Designing a minibinder for an HxlR-type helix-turn-helix protein

An arginine on one of the target's helices meets both acidic and greasy side chains of our starting binder. The target is an HxlR-type helix-turn-helix protein from the Terrabacteria group, possibly one domain of it, and the binder is a 66-residue minibinder.

Target sequence: MGTPEGNVSGQGCPILYALSIIGQKWKLPLLWYLHERPTTRFNELKRRVPGISNLMLTKSLRELEGAGLVLRDQRDTVPPHVEYSLTARGEALLPALNELYSWGVEQMRLGADEAGAPAADRPAR

Starting binder: QFEFLKSLSPRERRRAARIARRNLRYAERRLRELDEEGDESDDSSDEAAALDVYIIKIDDMLEALQ

Here is the predicted structure of the unmutated complex.
């Protein structure tokens, strides 16, 4: 039994590994929306994620499905369509995503305060 | 699902892959055109969703041909 501990950068750093899966601009927002609204269609995702293009949406969903975070389910409708949802593996990411969301909210507040605040209100460096 | 591809000769596999890549480029170009048109009608939205399904099938075929 051997667990070689290599210094292979792409394999050894969990953050780099996570980014190889979810490091594209649209992937975390898509996972967030799918958590809030389970089982949704391509067109609803397009309307709910501001600024995403049809091309980027399909590419992002394909990559998330290939990574095992998103499930596609084709419905027998006329015309046929696909519904997207999170897998159990995708749901397991949500605690971390919640923390990132909270951090993001605070950073947005800090950015707004810095833009509006005189320099005298900030501690000197 | 793509088991019949195993009976293809190497030349036939290369030809099928070339055709699939061409169709993929067309489908992605059509999605780009829909984005540029800005049309949000049900017909335009249905076409985008259908292209999403089609592109996935092409990707699966290309993987099977490799």
């Amino acid at each position: 039994m051997g667990t070689p501990e290599g210094n292979v950068s792409g394999q050894g750093c969990p953050i780099l590994y996570a980014l190889s899966i979810i490091g594209q601009k649209w992937k975390l927002p898509l996972l967030w929306y799918l958590h809030e609204r389970p089982t949704t269609r391509f067109n609803e995702l397009k309307r709910r994620v501001p600024g995403i293009s049809n091309l980027m949406l399909t590419k992002s969903l394909r990559e998330l499905e290939g990574a095992g975070l998103v499930l596609r389910d084709q419905r027998d409708t006329v015309p046929p369509h696909v519904e997207y949802s999170l897998t159990a593996r995708g749901e397991a990411l949500l605690p971390a995503l919640n923390e990132l969301y909270s951090w993001g909210v605070e950073q947005m507040r800090l950015g707004a305060d810095e833009a509006g605040a005189p320099a005298a209100d900030r501690p000197a460096r | 699902q793509f088991e019949f591809l195993k009976s293809l000769s190497p030349r036939e596999r290369r030809r099928a892959a070339r055709i699939a890549r061409r169709n993929l480029r067309y489908a992605e170009r059509r999605l780009r055109e829909l984005d540029e048109e800005g049309d949000e009608s049900d017909d335009s939205s249905d076409e985008a969703a259908a292209l999403d399904v089609y592109i996935i099938k092409i990707d699966d075929m290309l993987e099977a041909l490799q």

That arginine is target Arg62, which forms salt bridges with binder Glu28 on helix 2 and Asp59 on helix 3. Helix 2 also lies against target Ser53, Asn54 and Leu55, while helix 3 runs past target Phe42 and Thr58. All structures and outcomes here are computed, not measured, and may be mistaken.

Each mutant is built from and compared with the current lead, initially the starting binder. Residues are the binder's unless marked as the target's.

1. Q: Asp52, on helix 3, rests against target Phe42 and hydrogen-bonds to target Thr58 and Tyr84. Would Asp52Lys mature affinity? A: No, predicted affinity erodes sharply. No reliable binding pose emerges, perhaps because lysine is too long for this spot, besides reversing the charge.

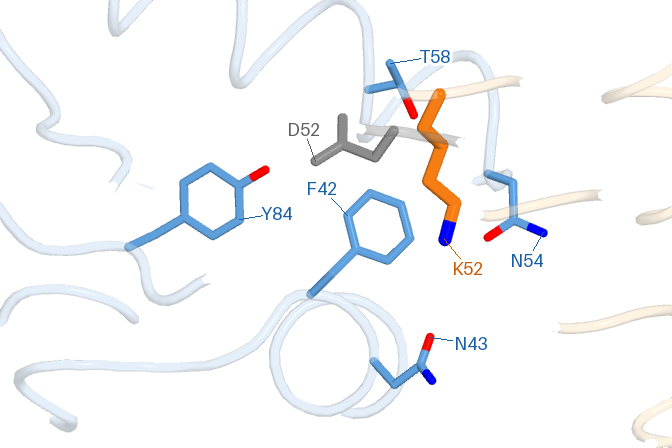
Asp52Lys, with the old side chain gray, the new one orange, and target Phe42, Thr58 and Tyr84 blue. Only one of the repeated predictions is pictured each time, with dashes for its possible hydrogen bonds; the text goes by what most predictions agree on, which may be fewer bonds.

2. Q: Asp35, on helix 2, touches target Ser53 and hydrogen-bonds to target Asn54 and the backbone of target Asn54 and Leu55. How does Asp35Leu affect recognition? A: Predicted recognition suffers badly. The binder's placement becomes uncertain, probably because leucine, though similar in shape, has no side-chain oxygens to accept those bonds.

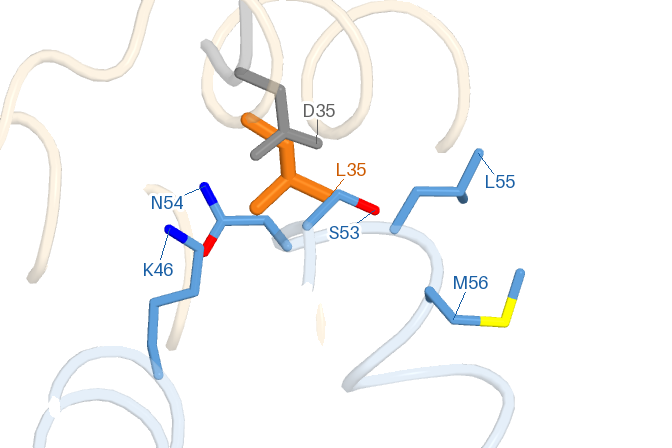
Asp35Leu, overlaid on the earlier pose, with target Ser53, Asn54 and Leu55.

3. Q: Is Asp52Tyr tolerated where the aspartate meets target Phe42, Thr58 and Tyr84? A: No, much of the predicted affinity is lost. No convincing complex forms in the model. Despite the aromatic neighbours, the likely problem is bulk, as with lysine.

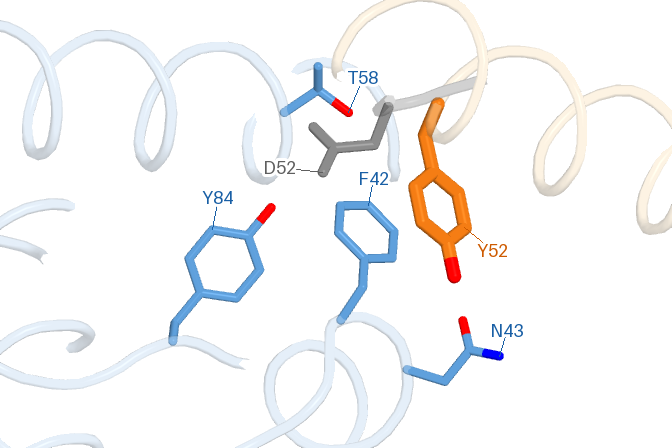
Asp52Tyr beside target Phe42, Thr58 and Tyr84.

4. Q: Glu28 and Asp59 pair with target Arg62, while Leu31 leans on target Leu55 and Thr58. Would Glu28Trp+Leu31Lys+Asp59Ala count as affinity-maturing? A: No, computed affinity falls steeply. The docking is unresolved. Removing acids near an arginine and putting charge into a greasy contact could both hurt, but their effects cannot be separated.

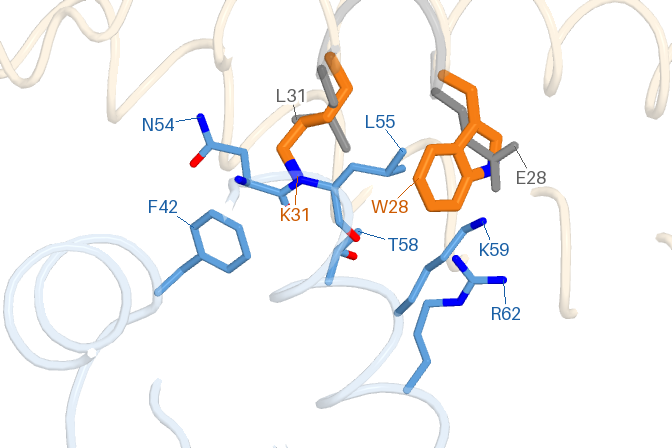
Glu28Trp+Leu31Lys, overlaid on the earlier pose, with target Leu55, Thr58 and Arg62.

5. Q: Glu28 pairs with target Arg62, Leu31 touches target Leu55 and Thr58, and Ser45's backbone bonds to target Asn43. What does Glu28Gln+Leu31Asn+Ser45Tyr do for recognition? A: Modelled recognition is far poorer. With no dependable pose to inspect, lost charge, lost hydrophobic surface and added bulk all remain suspects.

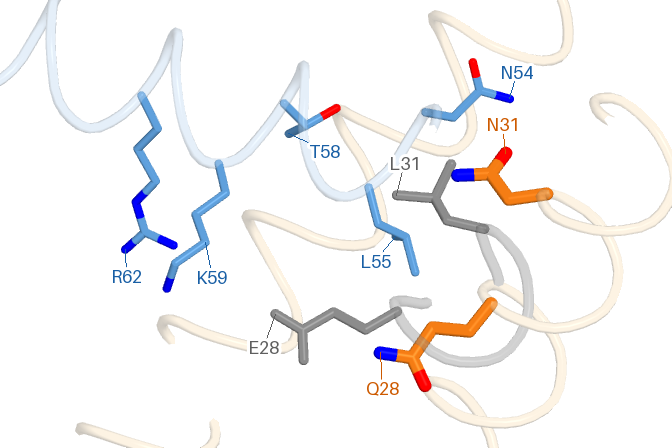
Glu28Gln+Leu31Asn near target Leu55, Thr58 and Arg62.

6. Q: Asp46, on helix 3, only grazes target Asn43 and Pro79. Is Asp46Ile tolerated without loss of affinity? A: No, predicted affinity drops. The binding mode becomes unclear, which such faint contacts do not readily explain.

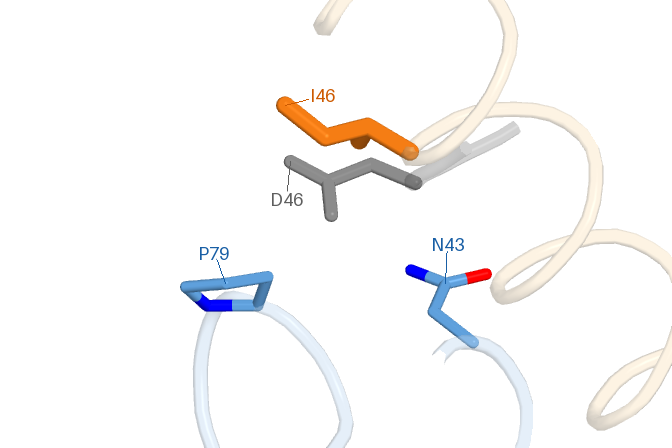
Asp46Ile beside target Asn43 and Pro79.

7. Q: Ala49 touches target Phe42, Asp52 bonds to target Thr58 and Tyr84, and Asp59 pairs with target Arg62. Does Ala49Ser+Asp52Tyr+Asp59Glu mature affinity? A: No, expected affinity erodes heavily. The binder finds no settled position. Asp52Tyr does similar damage alone, so we learn little about its companions.

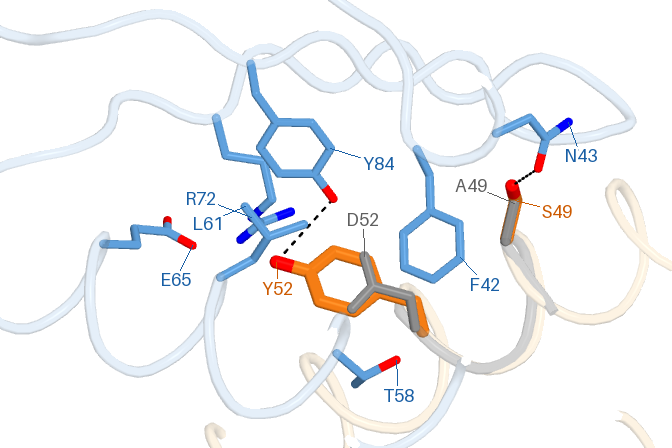
Ala49Ser+Asp52Tyr with target Phe42, Thr58 and Tyr84.

8. Q: Ser45, early in helix 3, sits against target Asn43 and bonds to it through the binder's backbone. How does Ser45Gln affect recognition? A: Predicted recognition improves, and this mutant becomes the current lead. The backbone bond survives. Val53, Ile55 and Ile56 gain contacts with target His81, Thr58 and Val82 respectively, while Ala49 leaves target Phe42 and Asp52 leaves target Thr58. The benefit may come from helix 3 settling differently, since glutamine itself adds no contact.

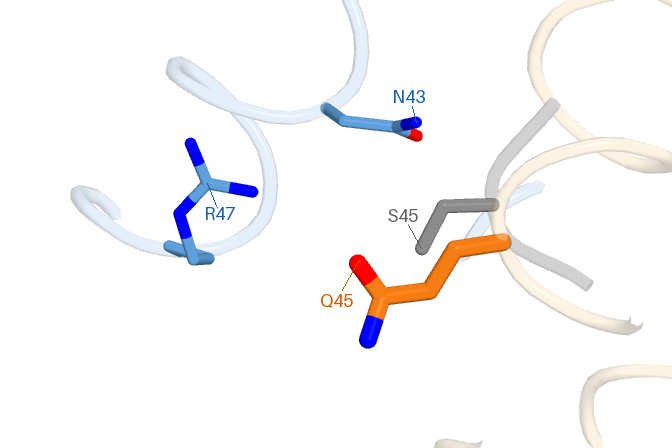
Ser45Gln beside target Asn43 and Arg47.

9. Q: Asp52 now touches target Phe42 and bonds to target Tyr84. Is Asp52Ser tolerated? A: Yes, predicted affinity even improves, so the change joins the current lead. Serine nestles against target Phe42 and Thr58, bonding to the threonine instead of the tyrosine. Ile56 reaches target Thr58 and Arg62, and Asp59 pairs with target Lys59, though some contacts lapse, including Glu28's bridge to target Arg62. A smaller side chain plausibly lets the helix sit closer, consistent with the lysine and tyrosine results.

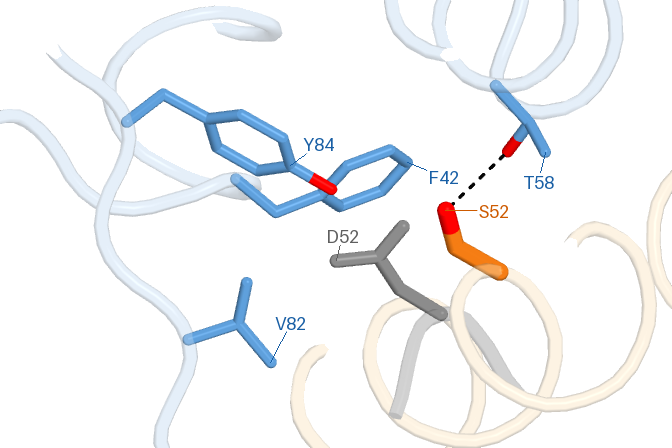
Asp52Ser among target Phe42, Thr58, Val82 and Tyr84.

10. Q: Ala48 and Ala49 brush target Phe42, while Ile56 lies against target Thr58, Arg62 and Arg72. Would Ala48Gln+Ala49Tyr+Ile56Asp be affinity-maturing? A: No, modelled affinity plunges. No trustworthy pose remains. An acid near arginines sounds attractive, but their hydrocarbon stems may prefer isoleucine. Crowding at positions 48 and 49 could also contribute.

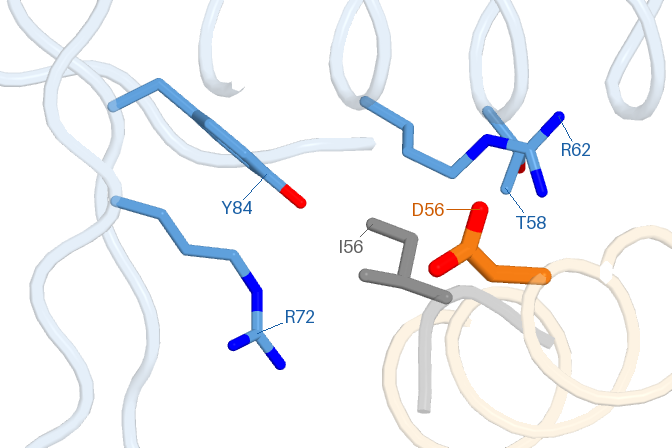
Ile56Asp with target Thr58, Arg62 and Arg72.

11. Q: Glu63, late in helix 3, forms a salt bridge with target Arg62. What is the effect of Glu63Pro on recognition? A: Recognition is predicted to suffer. Proline makes no lasting target contact, and Asp59 loses its bridge to target Lys59 and its backbone bond to target Arg62. Besides removing a charge, proline probably distorts the helix end.

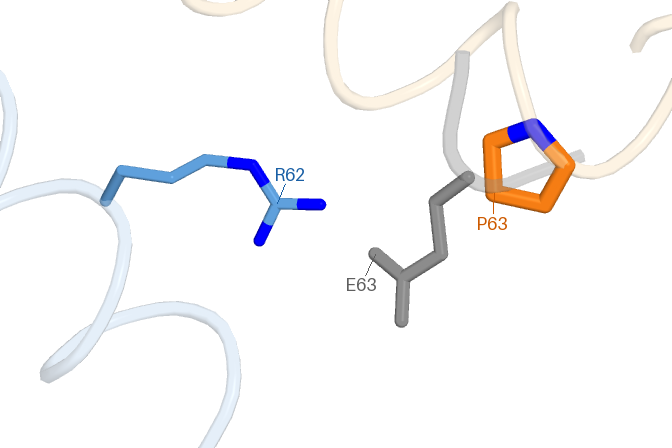
Glu63Pro beside target Arg62.

12. Q: Gln45's backbone bonds to target Asn43, and Ile56 contacts target Thr58, Arg62 and Arg72. Does the binder tolerate Gln45Leu+Ile56Gln? A: No, the computed loss of affinity is large. The complex is poorly defined. A polar residue at 56 is again a plausible cause, though Gln45Leu may share the blame.

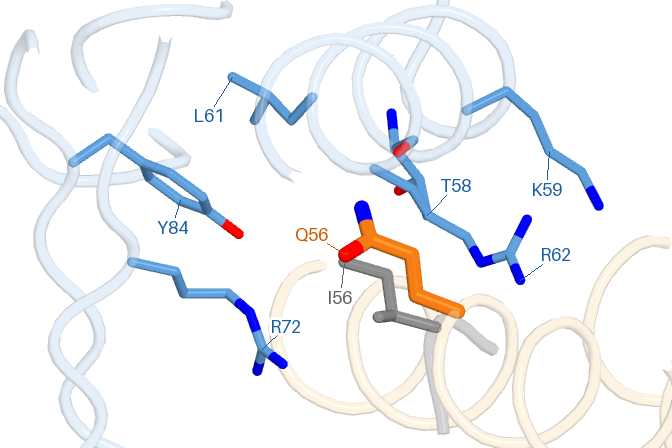
Ile56Gln, overlaid on the earlier pose, with target Thr58, Arg62 and Arg72.

13. Q: Gln45 bonds to target Asn43, Ser52 bonds to target Thr58, and Ile56 touches target Arg62 and Arg72. Would Gln45Ala+Ser52Tyr+Ile56Asp mature affinity? A: No, predicted affinity erodes severely. The model cannot place the binder with confidence. Bulk at 52 may be enough to explain this, with lost packing at 56 possibly adding to it.

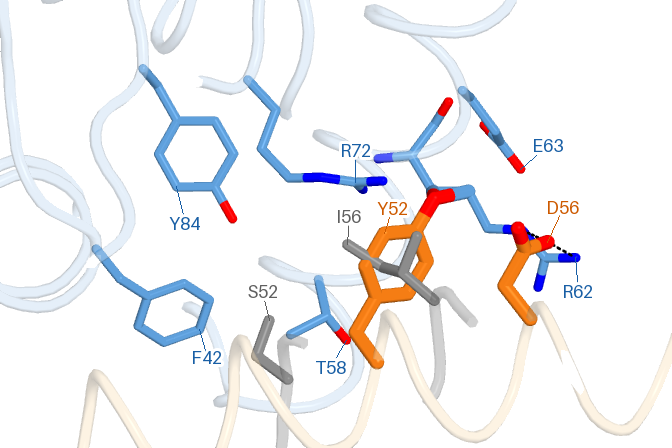
Ser52Tyr+Ile56Asp among target Phe42, Thr58, Arg62 and Arg72.

14. Q: In the current lead, Asp35 pairs with target Lys46, touches target Ser53 and bonds to target Asn54. How does recognition fare with Asp35Ser? A: It suffers greatly in the prediction. No clear pose survives. Serine can hydrogen-bond, but it probably lacks the reach and charge this position needs.

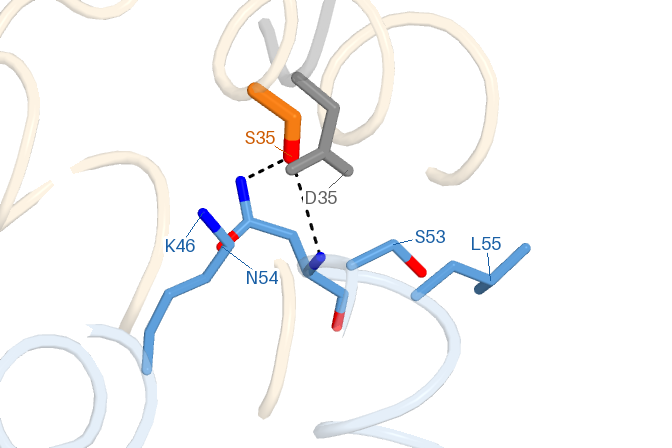
Asp35Ser near target Lys46, Ser53 and Asn54.

15. Q: Leu31 rests on target Asn54 and Leu55, and Asp60 bridges to target Arg62. Is Leu31Tyr+Asp60Glu tolerated? A: No, expected affinity is far lower. The binder's orientation is left in doubt. Both side chains grow, so either the ring may crowd helix 2's contact or the longer acid may fit poorly.

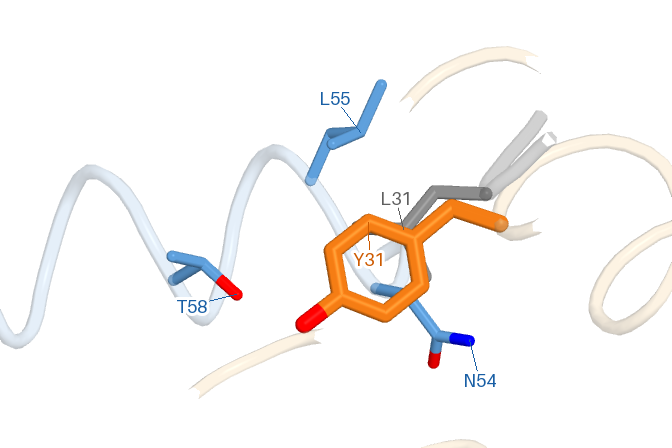
Leu31Tyr beside target Asn54, Leu55 and Thr58.

16. Q: Would Asp35His, replacing the acid that engages target Lys46 and Asn54, be an affinity-maturing change? A: No, it strongly erodes computed affinity. No credible docking emerges. Leucine, serine and histidine all fare badly here, suggesting a need for a compact carboxylate that accepts backbone hydrogen bonds and complements the lysine.

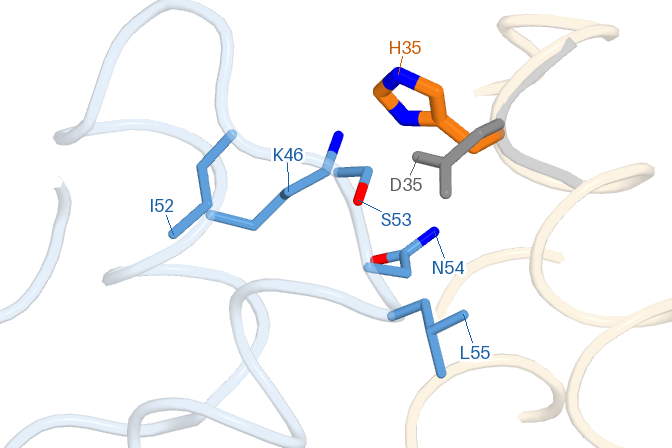
Asp35His, overlaid on the earlier pose, with target Lys46, Ser53 and Asn54.

17. Q: Ala48 skims target Phe42 and Asn54, while Asp59 bridges to target Lys59 and contacts target Arg62. What does Ala48Ile+Asp59Thr do for recognition? A: Modelled recognition improves, and both changes enter the current lead. Ile48 packs against target Phe42 and Asn54. Thr59 still touches target Arg62, but the salt bridge goes, as does Gln45's backbone bond to target Asn43. Added hydrophobic packing may outweigh those losses, though neither change is tested alone.

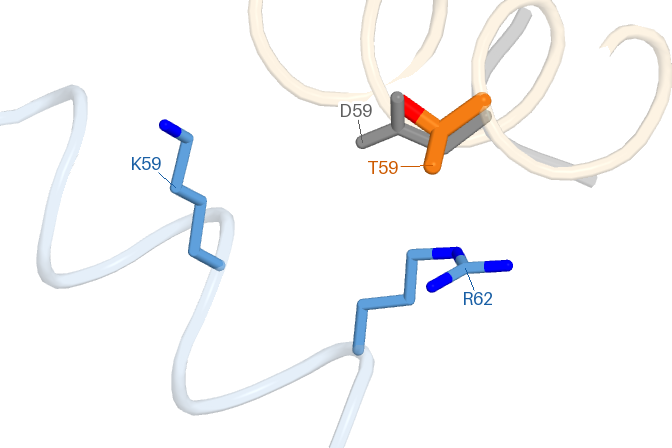
Asp59Thr beside target Lys59 and Arg62.

18. Q: Ala20 and Tyr26, on helix 2, make no consistent target contact, while Ile55 touches target Thr58. Is Ala20Leu+Tyr26Ala+Ile55Tyr tolerated? A: Yes, and predicted affinity rises, making this the current lead. Tyr55 spreads across target Leu55, Thr58 and Lys59. Leu31 gains a backbone bond to target Asn54, and Glu28 loses a bridge to target Lys59. The broader ring is a plausible reason, but Leu20 and Ala26, still off the interface, could act through the binder's fold.

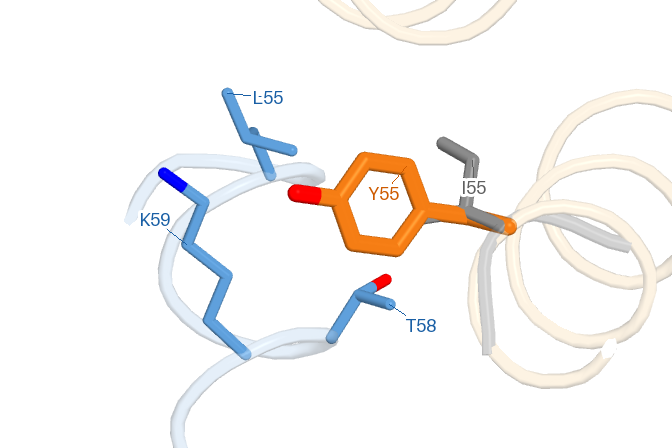
Ile55Tyr with target Leu55, Thr58 and Lys59.

19. Q: Leu31 contacts target Asn54 and Leu55, Ala50 touches target Pro80, and Asp60 pairs with target Arg62. Does Leu31Asn+Ala50Ser+Asp60Ser mature affinity? A: No, predicted affinity falls a long way. Asn31 and Ser50 keep the same neighbours, but position 31 loses its backbone bond to target Asn54, and Gln45 loses a hydrogen bond to target Asn43. Ser60 and Thr59 hydrogen-bond to target Arg62. Those bonds may be poor compensation for the lost salt bridge and leucine's greasy surface.

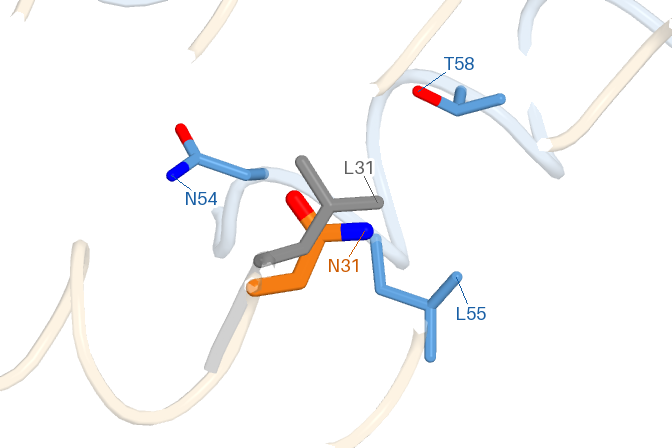
Leu31Asn beside target Asn54, Leu55 and Thr58.

The best design overall is mutant 18, which carries Ala20Leu+Tyr26Ala+Ser45Gln+Ala48Ile+Asp52Ser+Ile55Tyr+Asp59Thr. It is predicted to bind far better than the start, with a confidently modelled interface.

Final binder: QFEFLKSLSPRERRRAARILRRNLRAAERRLRELDEEGDESDDSQDEIAALSVYYIKITDMLEALQ

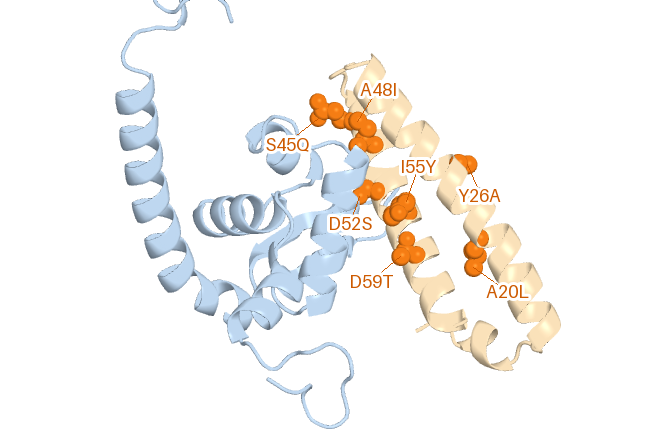
The final complex, with the target pale blue, the binder pale orange and the changed side chains as orange spheres.

So what does this target want? On helix 2, the predictions favor aspartate at 35, facing target Lys46 and Asn54, and leucine at 31 against target Leu55. On helix 3, they favor glutamine at 45 and a small polar residue, serine, at 52 beside target Phe42 and Thr58. Around it they favor larger packing residues: Ile48 on target Phe42, Tyr55 across target Leu55 and Lys59, and Ile56 against target Arg62 and Arg72. Acids at 60 and 63 complement target Arg62, while the acid at 59 appears dispensable. The evidence for 31, 48, 55, 56, 59 and 60 comes from combined changes, so it is less firm.

The predictions argue most clearly against replacing Asp35 or putting bulk at 52. They also discourage isoleucine at 46, proline at 63 and, more tentatively, polar residues at 31 or 56.